# Reading an antibody interface on a Rap1a-family immunity protein

Start with the surface. The heavy and light chains together cover a patch of helix and loop on the target, a Rap1a immunity protein domain-containing protein from Alphaproteobacteria. Look at its character: K91, K94, R95 and K97 bring positive charge, W88, F98 and V106 offer greasy surface, L66, G67 and S68 form a loop at one side, and E110 adds a lone acid. What would you put opposite each of these?

Target sequence: MTATRSAFAALIGLAGLAAAPSPAGAGDVFLLGDKLYKTCVQDPDFCQGYVSGVADVMFGTEAPILGSRACPKAGTTIGDAAAAAVEWMGKNPKRLKFTAYSVVAVALGESFPCE

Starting binder, heavy and light variable domains: VH: DVQLQESGPSLVKPSQTLSLTCSVTGDSVTKGEWSWIRKFPGNRLEYMGYVYYNIIIFYNPSLKSRISITRDTSKNQYYLDLNSVTTEDTATYYCANDDDDYWGQGTLVTVSA VL: DIVLTQSPATLSVTPGNSVSLSCRASQSVEKLLHWYQQKSHESPRLLIKYATELNSGIPSRFSGSGSGTDFTLSINSVETEDFGMYFCQQDYSAKPTFGGGTKLEIK

Predicted complex (target, then binder):
Amino acid sequence: MTATRSAFAALIGLAGLAAAPSPAGAGDVFLLGDKLYKTCVQDPDFCQGYVSGVADVMFGTEAPILGSRACPKAGTTIGDAAAAAVEWMGKNPKRLKFTAYSVVAVALGESFPCE
Amino acid sequence: DVQLQESGPSLVKPSQTLSLTCSVTGDSVTKGEWSWIRKFPGNRLEYMGYVYYNIIIFYNPSLKSRISITRDTSKNQYYLDLNSVTTEDTATYYCANDDDDYWGQGTLVTVSA
Amino acid sequence: DIVLTQSPATLSVTPGNSVSLSCRASQSVEKLLHWYQQKSHESPRLLIKYATELNSGIPSRFSGSGSGTDFTLSINSVETEDFGMYFCQQDYSAKPTFGGGTKLEIK
Repeated sequence: MTATRSAFAALIGLAGLAAAPSPAGAGDVFLLGDKLYKTCVQDPDFCQGYVSGVADVMFGTEAPILGSRACPKAGTTIGDAAAAAVEWMGKNPKRLKFTAYSVVAVALGESFPCE
Repeated sequence: DVQLQESGPSLVKPSQTLSLTCSVTGDSVTKGEWSWIRKFPGNRLEYMGYVYYNIIIFYNPSLKSRISITRDTSKNQYYLDLNSVTTEDTATYYCANDDDDYWGQGTLVTVSA
Repeated sequence: DIVLTQSPATLSVTPGNSVSLSCRASQSVEKLLHWYQQKSHESPRLLIKYATELNSGIPSRFSGSGSGTDFTLSINSVETEDFGMYFCQQDYSAKPTFGGGTKLEIK
């Protein structure tokens, strides 16, 4: 995961040798924003699944788990949320270096602002 | 119409914690990217860290054990704490919003015994 | 870290002449390279974003070109208010970095 942060495998060149892939652990994530964006082009069903998971955390009326809210209009579909996230990622390439869930969270917050 | 203003001490002793405040008007610190950047003598700029939408916090690895960036949304402020300073931390410190290119005036902090 | 190397370190120019400033990245940053101006006693000011986009309110005599590893800031017909420091900055990686700067000074 951190190897996809533009320099993690090469980060070992900053601090040591490149390591074999590690199993997932505390604080690791499976996906960075750049991988999600490319996957959204190739596999729309995966994209909708990923985006809807983040949307459920953000669209709810409970206290925000990710520290940010999104407020969709009535009738917003999973497809609408995924399309909004993909459009946002395409316009914000410098943000794709971050974790996929944080990228989607910001994208949904900006695309579906609360008043 | 967005304005940022740094405040805090201009002189800090070695081994102490440098604490700075960025006061923001005209926009909310809960949106976008809010950063601390410093300029050393000799015109070298260093990105210290940022918070992005309260979701992502980045710290420069060279500062990681010493730096903390926090905010107070009720005051619309964000803060820099840099622990265990040395004379090499003498610099002009800027707060900035990188999405729209707003910078504070900068505040010179001297670390001297 | 992505290292940005700016050249020349100092550029002396008579107002009215045109100049070009170079920034070279140690690895590709695609178009995520930005140019800042900093005059004496002022904060940095963004001139060019994404290698080529002129920032709002910046005079059209400024322009940027390049992608990948080699970038150029051009100033057509330098004016007296243009003297100062110029920095390139990348935010392709999670750690943004600045170049060492080019000082533009009056000849």

Residues are numbered sequentially along each chain, not by an antibody scheme. The structures are computer models, and each effect comes from comparing predicted interface scores, not from a measurement. Every mutant is compared with the running best, which at first is the starting binder.

## Heavy Y52W and heavy N54D

Both positions sit in CDR-H2. Should we prioritize a mutant that swaps heavy Y52 for tryptophan and heavy N54 for aspartate?

Yes, prioritize it: predicted binding rises, and both mutations join the running best. Heavy Y52 rests on the target's R95 and V106. W52 keeps those and also reaches W88, F98 and S102. Heavy 54 stays at the edge, lightly touching G67 either way. The larger aromatic surface of tryptophan probably helps on this greasy ground, though the two mutations are tested together and the pose moves.

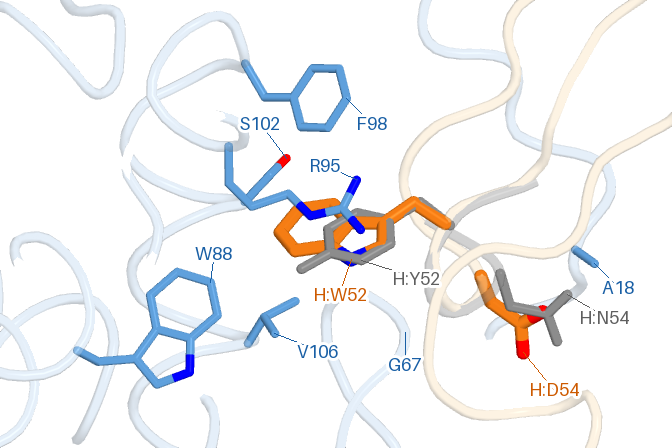
Heavy Y52W and N54D, with the old side chains in gray, the new ones in orange and target residues including W88, R95, F98 and V106 in blue. Throughout, dashed lines are the polar contacts of just the one model drawn; some don't hold up in repeat predictions, and the text doesn't count them.

## Heavy Y50L and heavy I57F

Here are two more CDR-H2 positions. Would you expect Y50L with I57F to loosen the binder's hold on the target?

Yes, the model expects it to loosen, so the running best stays as it is. Heavy L50 still covers F98, as Y50 does, while F57 loses a faint touch on P23. Around them the pose shifts: heavy E33 gains a salt bridge with K97 but no longer packs against R95, heavy I55 leaves S102, and light D91 drops its backbone hydrogen bond to K97. Perhaps leucine, without an aromatic ring, is a poorer partner for F98, but the pair cannot be separated.

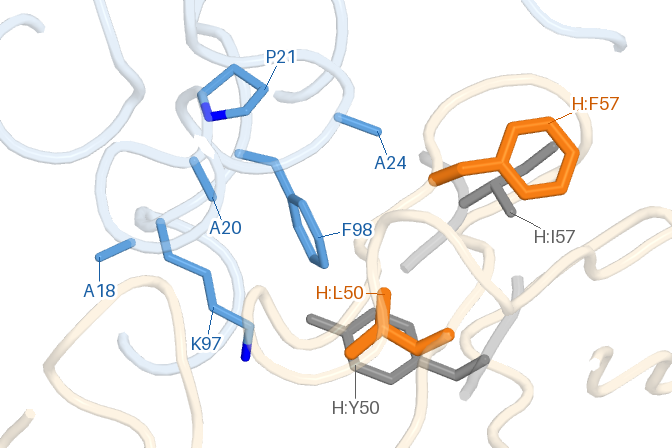
Heavy Y50L and I57F, drawn with target residues including P21, K97 and F98.

## Heavy D98T and light P96L

Now one mutation in CDR-H3 and one in CDR-L3. True or false: this pair would impair recognition of the target?

Not true; recognition is predicted to improve, and both mutations are carried forward. That may surprise you, because heavy D98 is an acid grazing K94, and T98 touches nothing steadily. Light L96 gains only a slight contact with K97. The larger changes are next door: heavy D99 now forms a salt bridge with K94, and light D91 forms one with K97, while light S93 gives up its backbone hydrogen bond to K97. The new charge pairs may account for the gain, but which mutation brings them about is unclear.

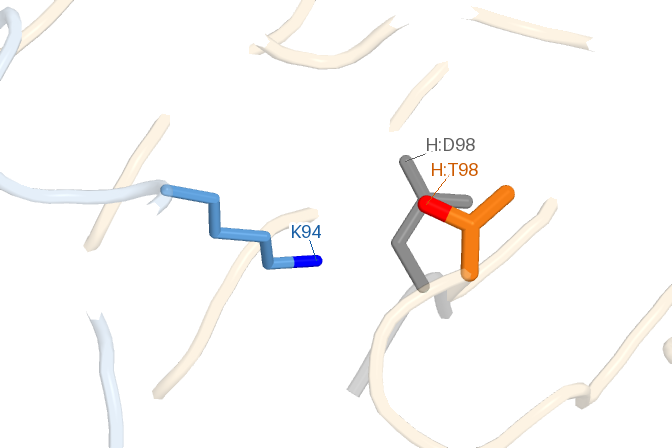
Heavy D98T beside K94 of the target.

## Light D91I and light Y92F

Stay in CDR-L3. In the computational model, does replacing light D91 with isoleucine and light Y92 with phenylalanine tighten or loosen the complex?

It loosens the complex, and by a large margin, so neither mutation is kept. Light D91 packs on K94, forms salt bridges with K94 and K97, and bonds to K97 through its backbone. I91 keeps the packing and the backbone bond but loses both salt bridges. Light 92 merely brushes K97 before and after. The likeliest reason is the missing negative charge: isoleucine cannot answer two lysines.

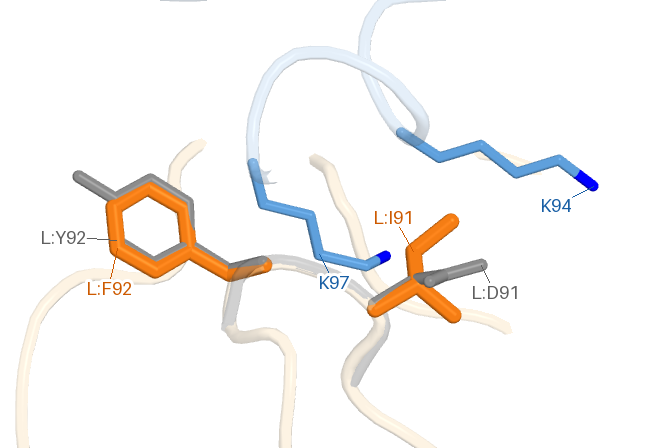
Light D91I and Y92F, with K94 and K97 of the target.

## Heavy E33W, heavy Y53H and light Y50I

This mutant reaches into three loops: CDR-H1, CDR-H2 and CDR-L2. What does it do to the binder's affinity for the target?

It lowers the predicted affinity, and the running best is unchanged. Heavy W33 stacks on R95 and F98, but the salt bridge that E33 makes with R95 is gone. Heavy H53 still packs on V106 and keeps the hydrogen bond to E110. Light I50 retains only a slight touch on P93, where Y50 packs properly. Light D91 also loses its salt bridge with K94. Lost charge pairing is a reasonable suspect, though three mutations share the blame.

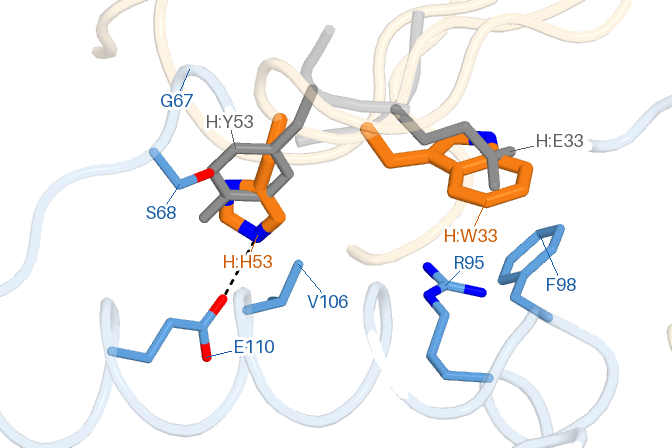
Heavy E33W and Y53H, near R95, F98, V106 and E110 of the target.

## Heavy E33F and heavy D99W

Two acids, in CDR-H1 and CDR-H3, become aromatic. Which bin: stronger binder, weaker binder, or no change?

Weaker binder, and far weaker by prediction; the running best keeps both acids. Heavy E33 pairs with R95, and heavy D99 pairs with both K94 and R95. The model cannot place the mutant reliably, so we have no trustworthy contacts for F33 or W99. What we can say is that two negative charges facing a positive patch are gone, which plausibly hurts.

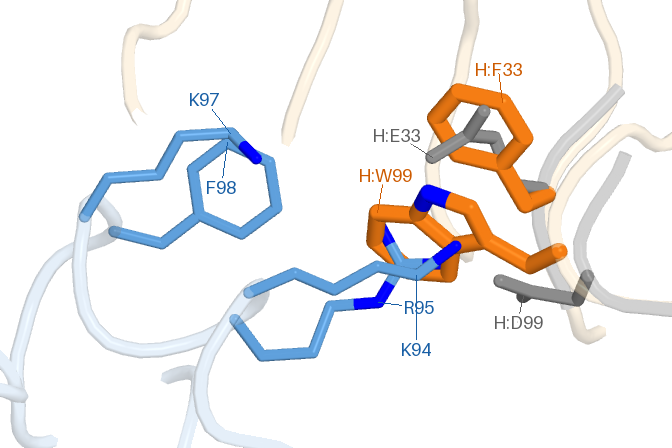
Heavy E33F and D99W, with K94, R95, K97 and F98 of the target.

## Heavy E33Y, heavy W52Y and light A94D

Suppose heavy E33 becomes tyrosine, heavy 52 goes back to tyrosine, and CDR-L3 gains an acid at light 94. Is this a mutant to prioritize?

No, deprioritize it: predicted binding falls steeply, and nothing is carried forward. In the running best, E33 forms its salt bridge with R95, W52 spreads over W88, R95, F98, S102 and V106, and light A94 just grazes K97. The mutant has no dependable modelled pose, so its own contacts stay unknown. The loss of E33's charge may matter, and so may the smaller ring at 52. Notice that an added acid near K97 does not rescue the set.

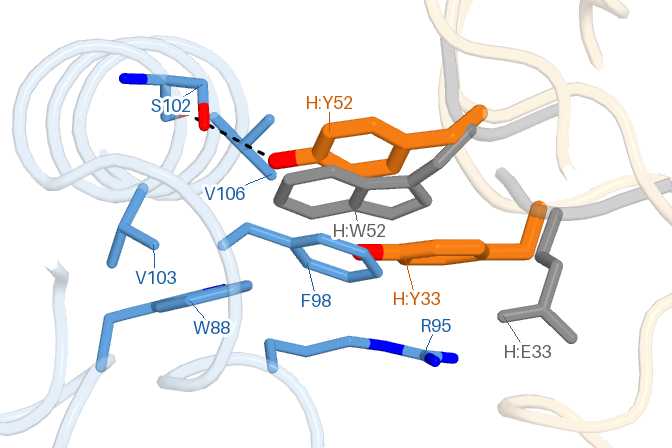
Heavy E33Y and W52Y, with W88, R95, F98 and V106 among the target residues.

## Heavy D54R and heavy I55Y

Back to the tip of CDR-H2. Would arginine at heavy 54 and tyrosine at heavy 55 loosen this binder's hold?

Yes, it loosens greatly in the model, and D54 and I55 stay. Heavy D54 has only a slight touch on G67, and R54 has no steady contact at all. Heavy Y55 holds on to L66 and gains G67 but gives up S102. Nearby, W52 also leaves S102, Y53 loses its hydrogen bond to E110, and I56 comes away from F98. One possible reason is that a positive side chain is unwelcome beside a target surface already rich in lysine and arginine.

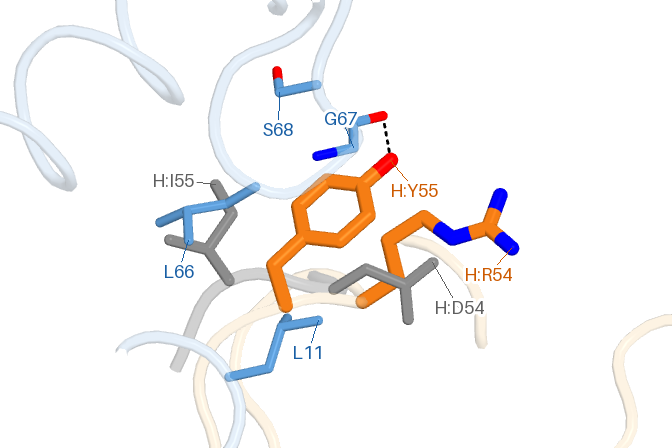
Heavy D54R and I55Y, near L11, L66, G67 and S68 of the target.

## Heavy W52I, light L32P and light Y92R

Consider this claim: putting isoleucine at heavy 52, proline at light 32 in CDR-L1 and arginine at light 92 would impair recognition of the target. True?

True, recognition is predicted to be impaired, and the running best stands. Heavy I52 still packs on R95, F98 and V106 but loses W88 and S102. Light L32 covers P93 and K94, whereas P32 only grazes K94. Light R92 brushes K97 much as Y92 does. Heavy I55 finds new partners in S68, A105 and V106, yet leaves L66. Reduced nonpolar coverage at 52 and 32 is a fair inference, with no way to divide it between them.

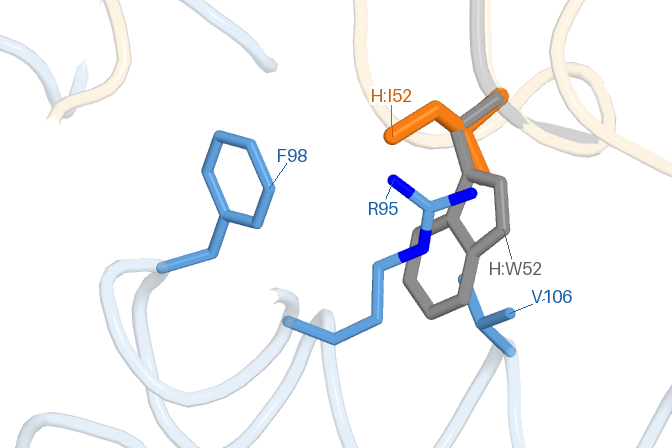
Heavy W52I against R95, F98 and V106 of the target.

## Heavy I56A, light S93G and light K95S

These three mutations all trim side chains, one in CDR-H2 and two in CDR-L3. Does the modelled complex tighten or loosen?

It tightens, and all three mutations enter the running best. Heavy A56 still packs on F98 despite its small size. Light G93 makes a backbone hydrogen bond to K97, where S93 only grazes it. Light 95 has no steady contact before or after. Heavy Y53 now packs on G67 and S68, and heavy D54 bonds backbone to backbone with L66. There are costs too: E33 stops packing on R95, heavy Y50 on F98, and W52 on W88. The new hydrogen bonds may outweigh them, but no single mutation earns the credit.

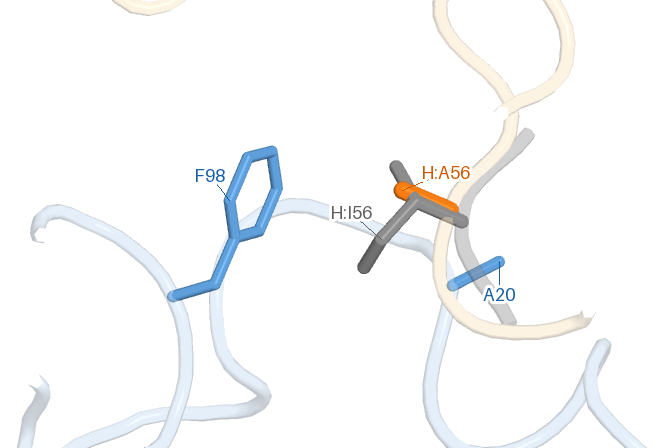
Heavy I56A, with A20 and F98 of the target.

## Heavy D100E and light N55Q

Each of these, in CDR-H3 and CDR-L2, lengthens a side chain while keeping its chemistry. What happens to affinity?

Nothing meaningful; predicted affinity holds about steady, and the running best keeps D100 and N55. Neither position touches the target steadily, before or after. With charge and polarity preserved as well, a quiet result is easy to accept, even though the pose shifts a little.

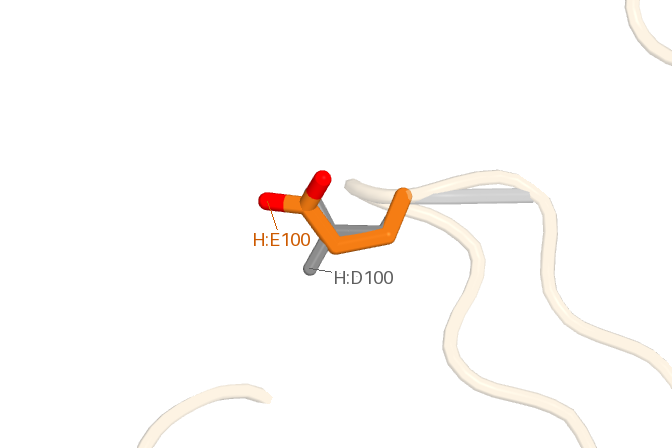
Heavy D100E, with no target residue close enough to be drawn.

## Heavy Y53W and light G93A

Sort this one: tryptophan at heavy 53 in CDR-H2, alanine at light 93 in CDR-L3. Stronger, weaker, or no change?

Weaker, and by a wide predicted margin, so Y53 and G93 remain. Heavy Y53 packs on G67, S68 and V106 and hydrogen-bonds to E110. W53 packs on V106 and E110, but the hydrogen bond and the loop contacts vanish. Light A93 loses the backbone bond to K97. Heavy D54 and I55 also come away from L66. New contacts appear, including W52 on W88, without making up the difference. The lost hydrogen bonds probably contribute, in shares we cannot assign.

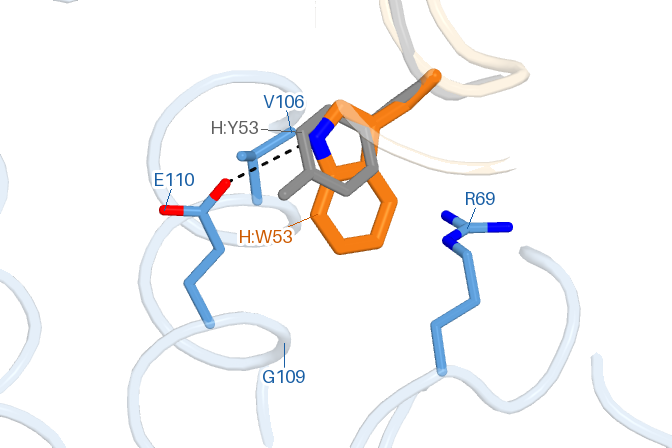
Heavy Y53W, near R69, V106, G109 and E110 of the target.

## Light L32S and light D91N

Should a mutant with serine at light 32 and asparagine at light 91 go on the list to make?

No, leave it off: predicted binding drops sharply, and both original residues stay. Light L32 packs on P93 and K94, while S32 touches nothing steadily. N91 still packs on K94 but has neither the salt bridge to it nor the backbone bond to K97. Light Y50 also leaves K94. Asparagine is close to aspartate in size but carries no charge, so the lost charge is a natural suspect, alongside the lost greasy contact at 32.

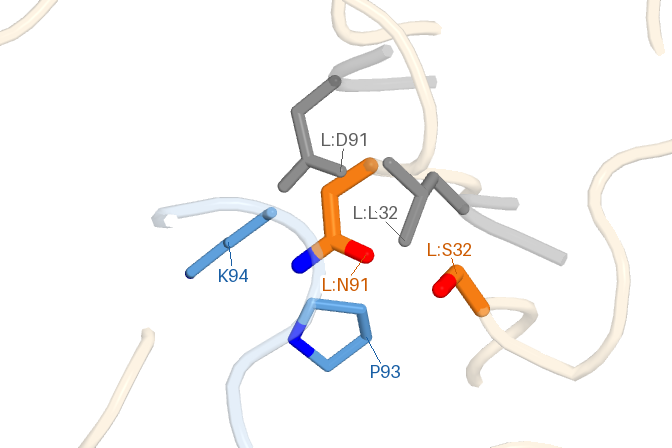
Light L32S and D91N, with P93 and K94 of the target.

## Heavy T30P, heavy D99N and light L32K

Picture proline at heavy 30 in CDR-H1, asparagine at heavy 99 in CDR-H3 and lysine at light 32 in CDR-L1. Does the hold on the target loosen?

Yes, severely, by prediction, and the running best does not change. Heavy T30 only grazes G67, but D99 bridges to K94 and R95, and light L32 packs on P93 and K94. No reliable pose emerges for the mutant, so its contacts cannot be compared. Still, the set removes a negative charge and adds a positive one near K94, and that is likely to be unfavorable.

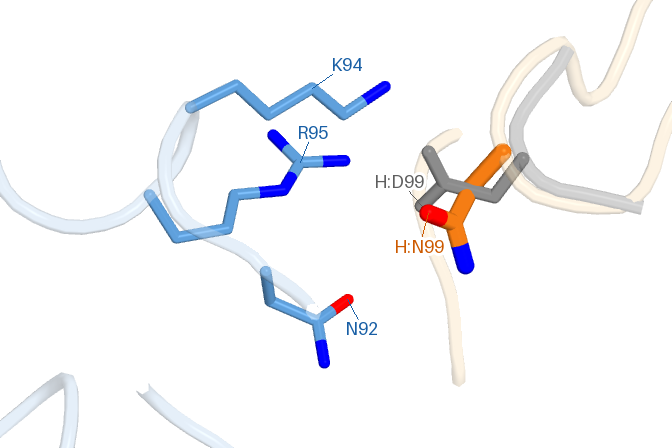
Heavy D99N, with N92, K94 and R95 of the target.

## Heavy D54L and light Y50L

Leucine now goes in twice, in CDR-H2 and CDR-L2. Would that impair recognition of the target?

It would, according to the model, and neither leucine is kept. Heavy L54 still packs on L66 and G67 and keeps the backbone bond to L66, but loses the hydrogen bond D54's side chain makes to the backbone of G67. Light L50 keeps P93 and loses K94. Light D91 also drops its backbone bond to K97. Leucine's side chain cannot hydrogen-bond, which may explain part of the loss.

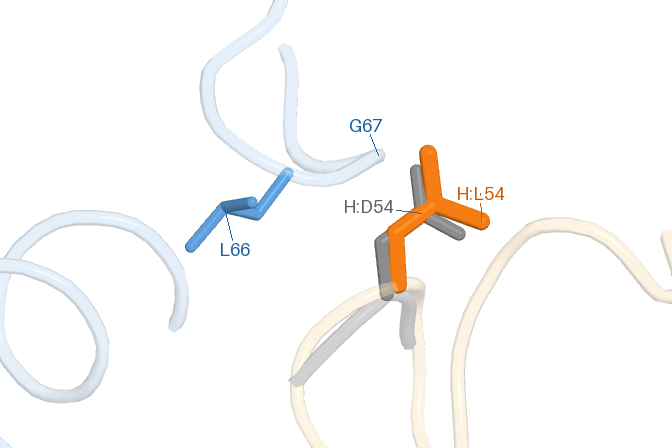
Heavy D54L beside L66 and G67 of the target.

## Heavy Y50V and light D91H

Finally, valine at heavy 50 and histidine at light 91. Tighter or looser?

Looser, and strongly so in the model; the running best stands. Heavy V50 actually packs on F98, where Y50 only grazes it and R95. Light H91 stays against K94 but loses the salt bridge and the backbone bond to K97. Heavy E33 gains a salt bridge with K97, yet Y53 leaves G67 and S68. Histidine lacks aspartate's negative charge, a plausible reason for the fall.

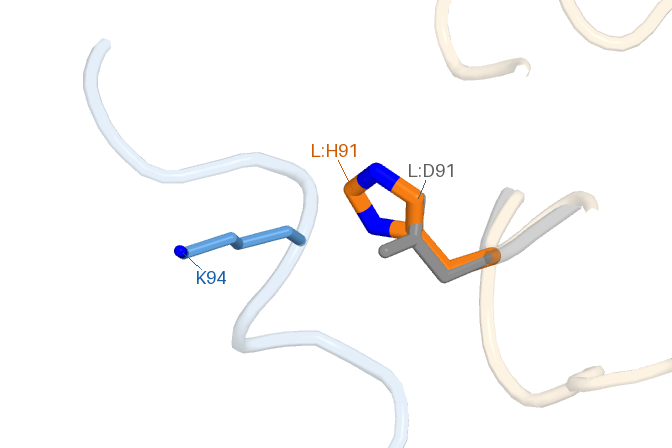
Light D91H beside K94 of the target.

## The overall best

The overall best design carries heavy Y52W, N54D, I56A and D98T, with light S93G, K95S and P96L. It is predicted to bind far better than the starting binder.

Final binder, heavy and light variable domains: VH: DVQLQESGPSLVKPSQTLSLTCSVTGDSVTKGEWSWIRKFPGNRLEYMGYVWYDIAIFYNPSLKSRISITRDTSKNQYYLDLNSVTTEDTATYYCANTDDDYWGQGTLVTVSA VL: DIVLTQSPATLSVTPGNSVSLSCRASQSVEKLLHWYQQKSHESPRLLIKYATELNSGIPSRFSGSGSGTDFTLSINSVETEDFGMYFCQQDYGASLTFGGGTKLEIK

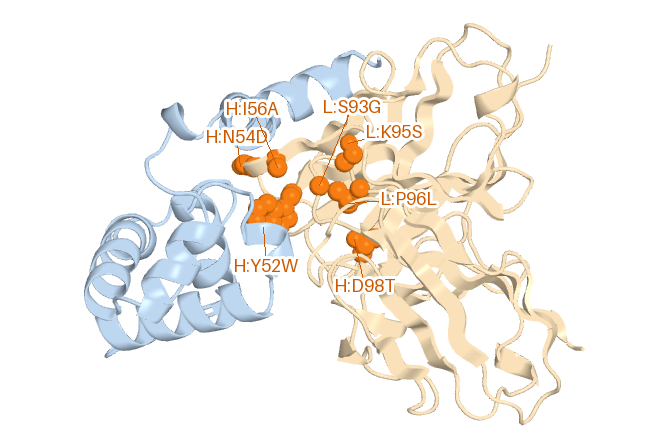
The whole final complex, with the target in pale blue, the binder in pale orange and the side chains that differ from the start as orange spheres.

## What this target wants from a binder

So what do the predictions favor? First, negative charge opposite K94, R95 and K97. Heavy E33, heavy D99 and light D91 supply it, and every mutant that replaces one of them is predicted to be worse, though always with companion mutations. Light D91 has the broadest support: isoleucine, asparagine and histidine all fail there.

Second, a broad aromatic at heavy 52, over R95, F98 and V106. Tryptophan is favored, while mutants with tyrosine or isoleucine there fall behind. Heavy Y50 also looks worth keeping over leucine or valine, although its contacts do not clearly say why.

Third, a well-fitted edge. Heavy Y53 serves V106 and E110, heavy D54 serves the L66 and G67 loop, and heavy I55 packs on L66 and S102. On the light chain, L32 and Y50 cover P93 and K94, and G93 offers its backbone to K97. Small is acceptable at heavy 56, where alanine still meets F98.

What should you avoid? Neutralizing the acids, adding positive charge near the lysines and arginine, and trading the light chain's nonpolar cover at 32 for something small or polar. Since every mutant combines mutations, treat these as leanings, and test single changes before trusting any one of them.